A lone tyrosine stands out in this site on Rpo5, a subunit of the archaeal DNA-directed RNA polymerase. It sits on a β-strand, in a surface that mixes aliphatic side chains with lysines and arginines. The binder is a helical miniprotein of 92 residues.

Target sequence: MAKTIEKKQLDILQHKLVPNHVILSDKEKKDFLEKLKITPDQLPKIINTDPVAMYIDAKPGQIVKIIRKSHTAKEAVAYRLVVESNE

Starting binder sequence: DELEEILEEILEIMSKSSPDEFMSYFDEFSSLISFLDDKEEAISLLKSAIKIVKKYSKYFGESKTVTFEVDLIQLFLNFDVDVEEARKILKQ

Predicted complex (target, then binder):
Amino acid sequence: MAKTIEKKQLDILQHKLVPNHVILSDKEKKDFLEKLKITPDQLPKIINTDPVAMYIDAKPGQIVKIIRKSHTAKEAVAYRLVVESNE
Amino acid sequence: DELEEILEEILEIMSKSSPDEFMSYFDEFSSLISFLDDKEEAISLLKSAIKIVKKYSKYFGESKTVTFEVDLIQLFLNFDVDVEEARKILKQ
Repeated sequence: MAKTIEKKQLDILQHKLVPNHVILSDKEKKDFLEKLKITPDQLPKIINTDPVAMYIDAKPGQIVKIIRKSHTAKEAVAYRLVVESNE
Repeated sequence: DELEEILEEILEIMSKSSPDEFMSYFDEFSSLISFLDDKEEAISLLKSAIKIVKKYSKYFGESKTVTFEVDLIQLFLNFDVDVEEARKILKQ
């Protein structure tokens, strides 16, 4: 079933959200996990076959920082664990 | 504002969705909420999202529920609510 969000609203979202994906270094990964007091498996996931994950050559076990910027210059950051597509 | 109304609609749909559909709507909500300007509005919407996640936790088991909660913690961080305070809000 189509979502209740109108096509016009979806077009606005696609136009305004151009996310950048950055792979964390091993040190950045360790520091991030310690800050949140979590294990990697507790993070939301991105599959390794995601087109952007493939473009940046992200491997299972790495953490990707996703940076989205709005037209108003507000920045939103989300982290995801790269996993195999069968997970 | 337009973004707040969109987020409220997503939450309403999410709260009535099947467990399978829930994940897609949660992903949409989480991708957009950090763009709200008003911190108090964002925290109010996040608290509503917590209630919905708790309602659906019985369908997902502990592991997946923790993953949703970690995603919520990250969203609080985008609004300068530190990890410890965010976890406190989650425990209500």

All structures here, and all verdicts on whether binding rises, falls or holds, come from computation rather than measurement. Substitutions always refer to the binder. Each variant is built on and compared with the working design, the best so far.

## Variant 1: positions 6 and 31

With Ile6→Leu and Ser31→Glu, the predicted binding outlook is neutral. In helix 2, Ser31 only grazes target Arg68, whereas the longer, negatively charged glutamate forms a salt bridge with it. In helix 1, Leu6 gives up the contact Ile6 makes with target Gln9. The effects may cancel, or both may be small. Neither substitution is kept.

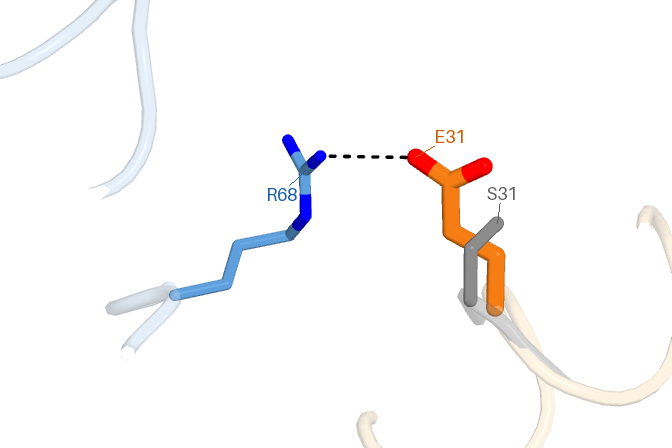
Ser31→Glu beside target Arg68, with the old side chain in gray, the new one in orange and target residues in blue. Each close-up shows one of several predicted models, with close polar atoms joined by dashes; some don't hold up in repeat predictions, and the text doesn't count them.

## Variant 2: positions 9 and 28

The modelled effect of Glu9→Phe and Glu28→Ile on target engagement is a large reduction. The variant has no reliable placement on the target. Glu9 in helix 1 only brushes target Ile5, and Glu28 in helix 2 has no lasting partner, so lost contacts explain little. Replacing acids with hydrophobic groups may suit this basic target poorly. Both glutamates stay.

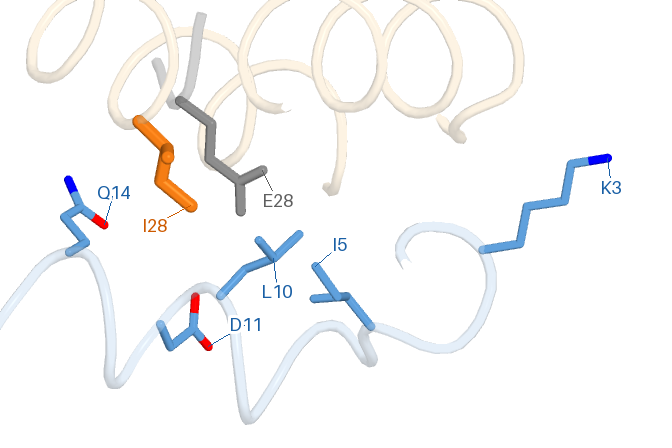
Glu28→Ile with target Lys3, Ile5, Leu10, Asp11 and Gln14.

## Variant 3: positions 28, 67 and 79

After Glu28→Trp, Thr67→Leu and Phe79→Thr, the interface is predicted to be much less stable. No dependable pose emerges. In helix 4, Thr67 normally hydrogen-bonds to the backbone of target Gln42 and rests against target Pro44, while Phe79 skims target Lys74. Leucine cannot make that hydrogen bond, but any of the three changes could be responsible. All are dropped.

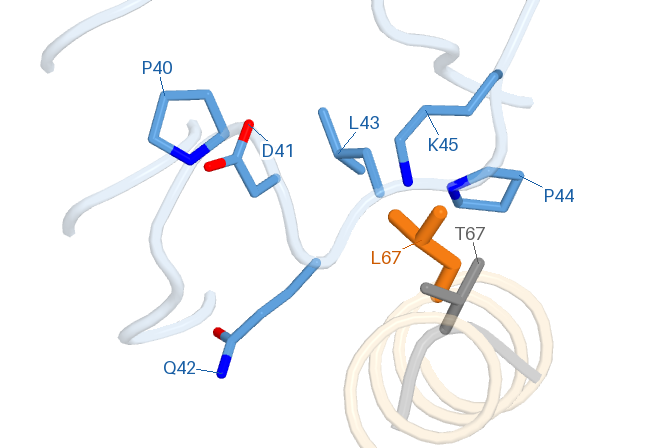
Thr67→Leu, laid onto the earlier design's pose, with target residues Pro40 through Lys45.

## Variant 4: positions 28 and 87

What Glu28→His with Arg87→Leu is expected to do to binding is reduce it sharply. The binder's position again becomes uncertain. Arg87 in helix 5 donates a hydrogen bond to the backbone of target Leu36, which a leucine side chain cannot do. Glu28 has now been replaced in three poor variants, though never alone. The working design stands.

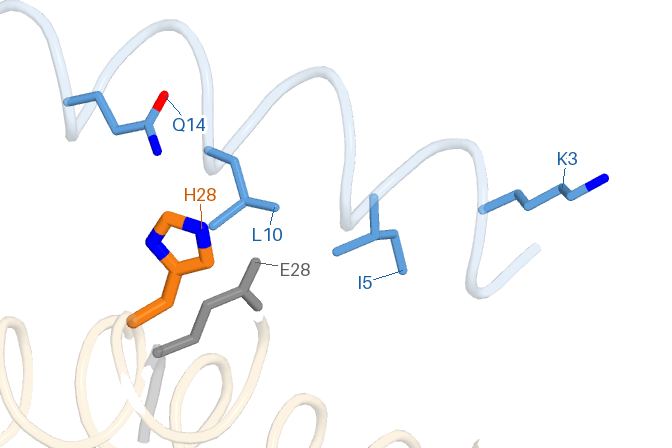
Glu28→His with target Lys3, Ile5, Leu10 and Gln14.

## Variant 5: positions 27, 36 and 83

The computed outcome for Asp27→Tyr, Leu36→Tyr and Val83→Phe is a large loss. No convincing complex forms. In the working design, Asp27 has no persistent partner, the binder's loop residue Leu36 just reaches target Lys74, and Val83 in helix 5 lies against target Leu36. Three new aromatic rings may be too bulky to accommodate, and none is retained.

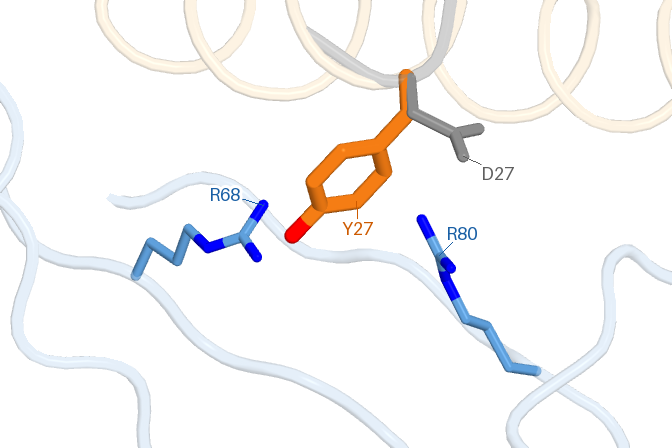
Asp27→Tyr, laid onto the earlier design's pose, with target Arg68 and Arg80.

## Variant 6: positions 13 and 35

For Ile13→Phe with Phe35→His, the predicted outlook is negative. Phe35 in helix 2 covers target Arg68, Ser70 and Ala76, but histidine keeps only Ser70. Its smaller, more polar ring probably suits the alanine and the arginine's hydrocarbon stem less well. Position 13 has no regular target contact either way, although it could affect the fold. The variant is set aside.

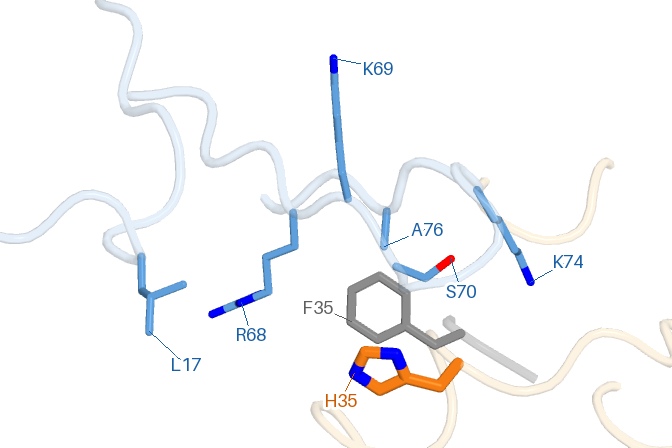
Phe35→His with target residues including Arg68, Ser70 and Ala76.

## Variant 7: positions 71 and 84

With Asp71→Pro and Glu84→Leu, modelled target engagement is greatly reduced. The docking arrangement is unresolved. Asp71 sits against target Pro44 from within helix 4, where a proline would remove a backbone hydrogen bond and could bend the helix. Glu84 in helix 5 has no consistent contact to lose. Neither change goes forward.

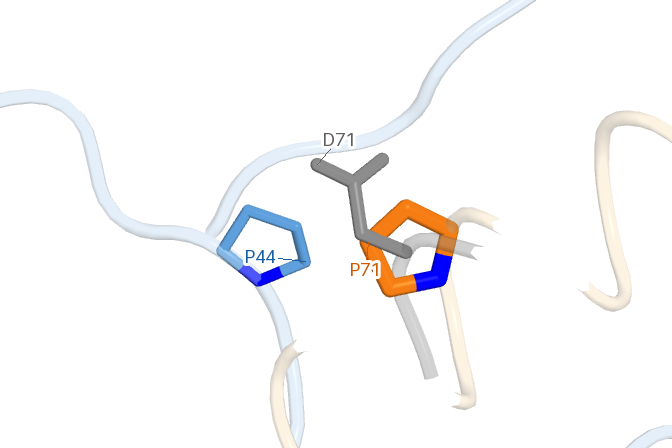
Asp71→Pro beside target Pro44.

## Variant 8: positions 32 and 34

Following Leu32→Glu and Ser34→Ala, the interface is predicted to be much more stable. Surprisingly, both helix 2 positions touch the target less firmly. Glu32 abandons the contact with target Leu13, and Ala34 only brushes target Arg68, Lys74 and Ala76, where serine rested on Ala76.

Nearby, however, Ser31 gains a backbone hydrogen bond with target Arg68. Alanine's preference for helices and the added negative charge may help helix 2 settle against this basic patch, though their roles cannot be separated. This becomes the working design.

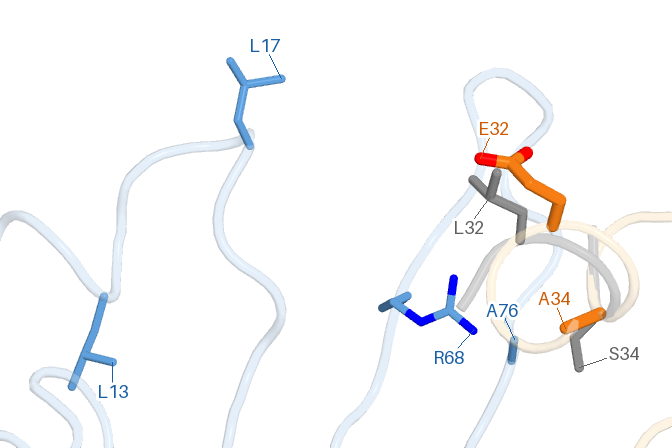
Ser34→Ala and Leu32→Glu with target Leu13, Leu17, Arg68 and Ala76.

## Variant 9: positions 83 and 87

Val83→Gln with Arg87→Tyr is expected to weaken binding greatly. Locally, little seems lost. Gln83 still touches target Leu36 and trades valine's packing against target Lys35 for a hydrogen bond to its backbone. Tyr87 preserves the bond to the backbone of target Leu36.

Farther away, Phe35 leaves target Ala76, and Thr67 loses its hydrogen bond and its contact with target Pro44, leaning instead on target Gln42 and Leu43. This suggests a less favorable seating of the binder. The variant is discarded.

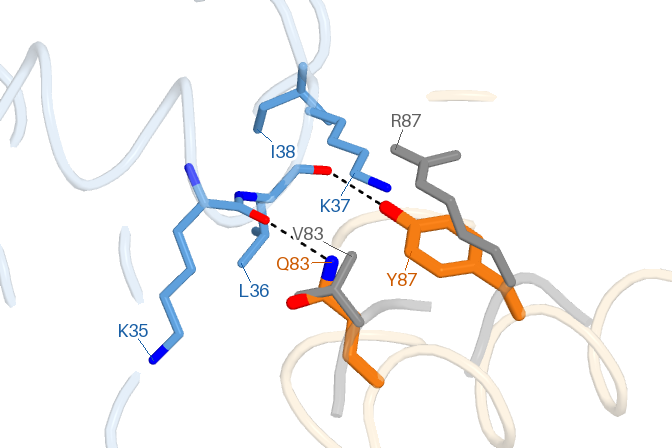
Val83→Gln and Arg87→Tyr with target Lys35, Leu36, Lys37 and Ile38.

## Variant 10: positions 30, 71 and 87

The computed result of Ser30→Glu, Asp71→Ala and Arg87→Ile is a large loss. Glu30 forms a salt bridge with target Arg80, where serine only grazed target Arg68. However, Ala71 hardly reaches target Pro44, Ile87 loses arginine's hydrogen bond to target Leu36, and Thr67 loses its bond to target Gln42. The new charge pair apparently cannot compensate, and nothing is carried forward.

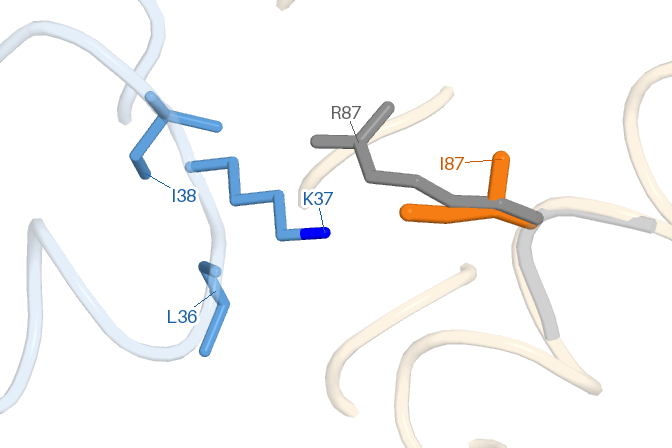
Arg87→Ile with target Leu36, Lys37 and Ile38.

## Variant 11: positions 36 and 67

The predicted outlook for Leu36→Ile with Thr67→Ile is neutral. Ile36 preserves the backbone hydrogen bond that leucine now makes with target Lys74. Ile67, β-branched like threonine, stays against target Pro44 and replaces the hydrogen bond to target Gln42 with packing. That bond therefore seems dispensable if the space is suitably filled. The working design is unchanged.

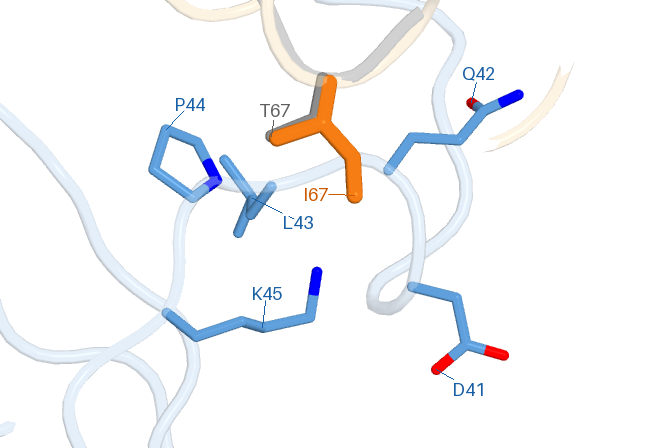
Thr67→Ile with target Asp41, Gln42, Leu43, Pro44 and Lys45.

## Variant 12: positions 35, 36 and 73

Phe35→Met, Leu36→Ala and Ile73→Leu greatly reduce modelled target engagement. Met35 retains phenylalanine's contacts with target Arg68, Lys69, Ser70 and Ala76, but not Lys74. Ala36 loses the backbone bond to that lysine, and Ser31 loses its bond to target Arg68.

In exchange, Leu73 in helix 4 newly meets target Leu36, Asp27 pairs with target Arg80, and Phe79 lies against target Lys74. With gains beside losses, the contacts do not clearly explain so large a drop. None of the substitutions is kept.

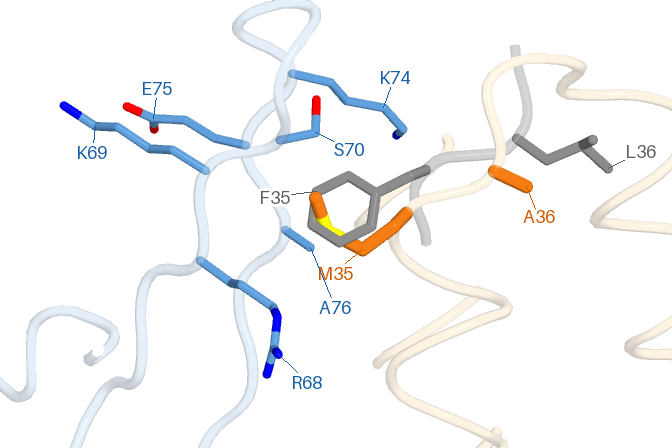
Phe35→Met and Leu36→Ala with target Arg68, Lys69, Ser70, Lys74, Glu75 and Ala76.

## Variant 13: positions 37, 70 and 71

After Asp37→Glu, Val70→Ile and Asp71→Gly, the predicted interface is less stable. Val70 in helix 4 nestles among target Ile38, Gln42 and Leu43; isoleucine, though larger, misses Leu43. Gly71 scarcely meets target Pro44 and may loosen the helix. Loop position 37 only skims target Lys74 with either acid. The variant is dropped.

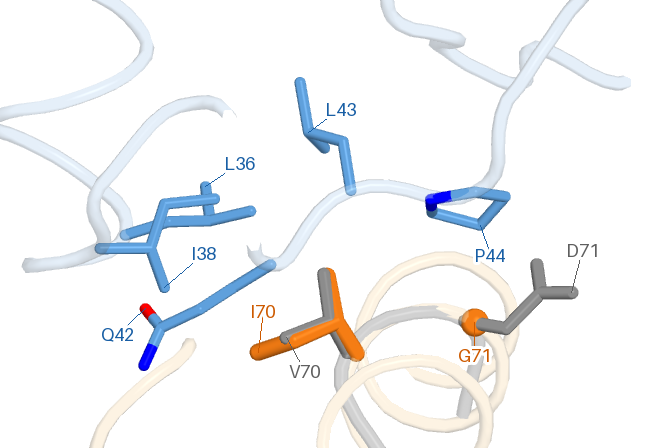
Val70→Ile and Asp71→Gly with target Leu36, Ile38, Gln42, Leu43 and Pro44.

## Variant 14: positions 67, 77 and 87

Thr67→Ser, Leu77→Tyr and Arg87→Leu are expected to reduce binding sharply. The binder has no trustworthy placement. Serine offers less surface for target Pro44, tyrosine adds bulk where Leu77 just brushes target Leu36, and Leu87 cannot supply arginine's hydrogen bond. The blame cannot be divided, and the working design stands.

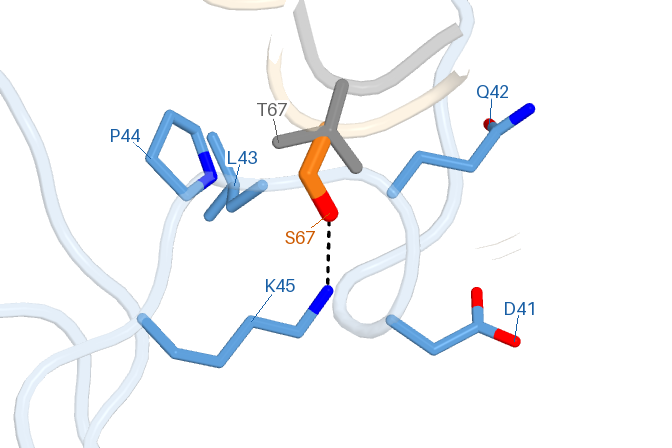
Thr67→Ser with target residues Asp41 through Lys45.

## Variant 15: positions 31, 35 and 67

The computed outcome for Ser31→Asp, Phe35→Leu and Thr67→Ile is a gain. Asp31 replaces the backbone hydrogen bond to target Arg68 with a salt bridge. Leu35 covers less than phenylalanine, keeping target Arg68 and Ser70, and Ile67 again lies against target Gln42 and Pro44.

Binder Leu36 loses its bond to target Lys74, but Phe79 now rests on that lysine and Asp37 hydrogen-bonds to target Thr72. Both a salt bridge from position 31 and Ile67 appeared in neutral variants, so the benefit may depend on the combination. All three enter the working design.

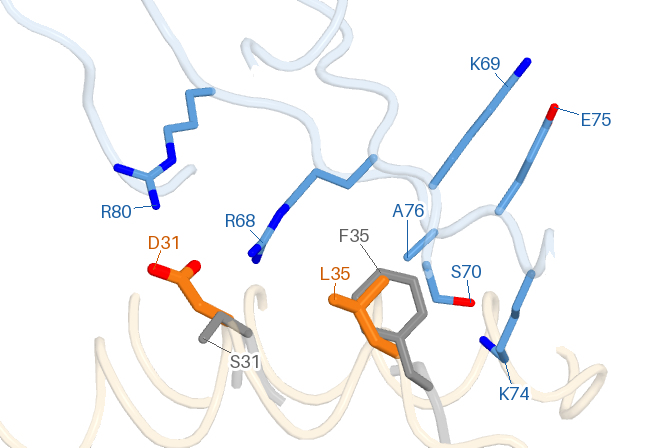
Phe35→Leu and Ser31→Asp with target residues including Arg68, Ser70, Lys74 and Ala76.

## Variant 16: positions 58, 66 and 74

For Lys58→Pro, Val66→Thr and Gln74→Met, the predicted outlook is neutral. In helix 4, Met74 gives up glutamine's hydrogen bond to the backbone of target Tyr79, keeps touching that tyrosine, and also reaches target Leu36, Leu43 and Pro44. Meanwhile Val70 loses target Leu43, so the trade may be even. Thr66 meets target Gln42 as valine does, and position 58 in helix 3 stays out of steady contact. The changes are not adopted.

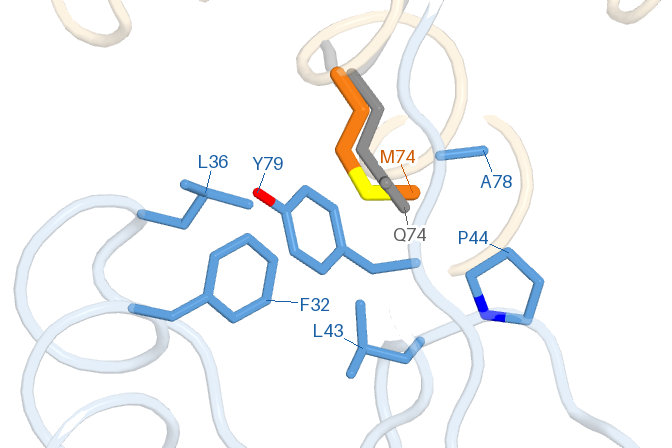
Gln74→Met with target Phe32, Leu36, Leu43, Pro44, Ala78 and Tyr79.

## The resulting design

Variant 15 is the best overall, carrying Ser31→Asp, Leu32→Glu, Ser34→Ala, Phe35→Leu and Thr67→Ile. Its interface is modelled with confidence, and it is predicted to bind far better than the starting design.

Final binder sequence: DELEEILEEILEIMSKSSPDEFMSYFDEFSDEIALLDDKEEAISLLKSAIKIVKKYSKYFGESKTVIFEVDLIQLFLNFDVDVEEARKILKQ

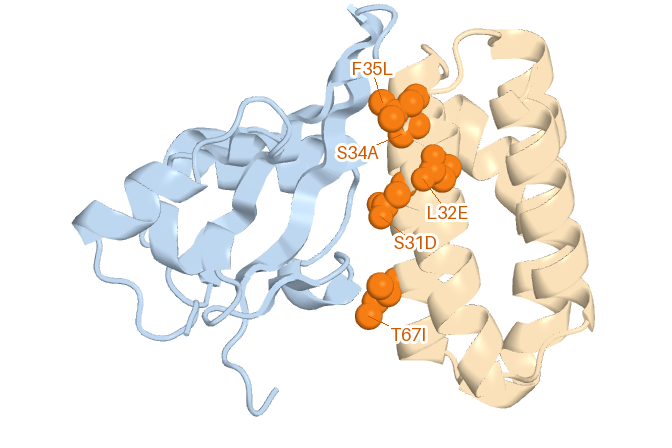
The final complex, with the target in pale blue, the binder in pale orange and side chains that differ from the start as orange spheres.

## What the target wants

Along the target's basic strand and loop, the predictions favor an acid at binder position 31 for target Arg68, with leucine at 35 against target Arg68 and Ser70. Small Ala34 makes a backbone hydrogen bond with target Lys74, Asp37 bonds to target Thr72, and Glu32 accompanies them without a direct partner.

Helix 4 carries much of the remaining interface. Compact β-branched side chains at 66, 67 and 70, together with Asp71, fit the target patch formed by Ile38, Gln42, Leu43 and Pro44. Gln74 and Asn78 hydrogen-bond to the backbones of target Tyr79 and Val77, although methionine appears tolerable at 74, and Phe79 rests on target Lys74. In helix 5, the predictions favor keeping Val83 against target Lys35 and Leu36, and Arg87 bonded to that leucine's backbone.

They disfavor variants that replace Glu28, Val83 or Arg87, put proline, alanine or glycine at 71, or add several bulky aromatics. Because every variant combines substitutions, these warnings apply most firmly to the combinations tried. An extra salt bridge or hydrogen bond does not guarantee a predicted gain, especially when contacts elsewhere slip.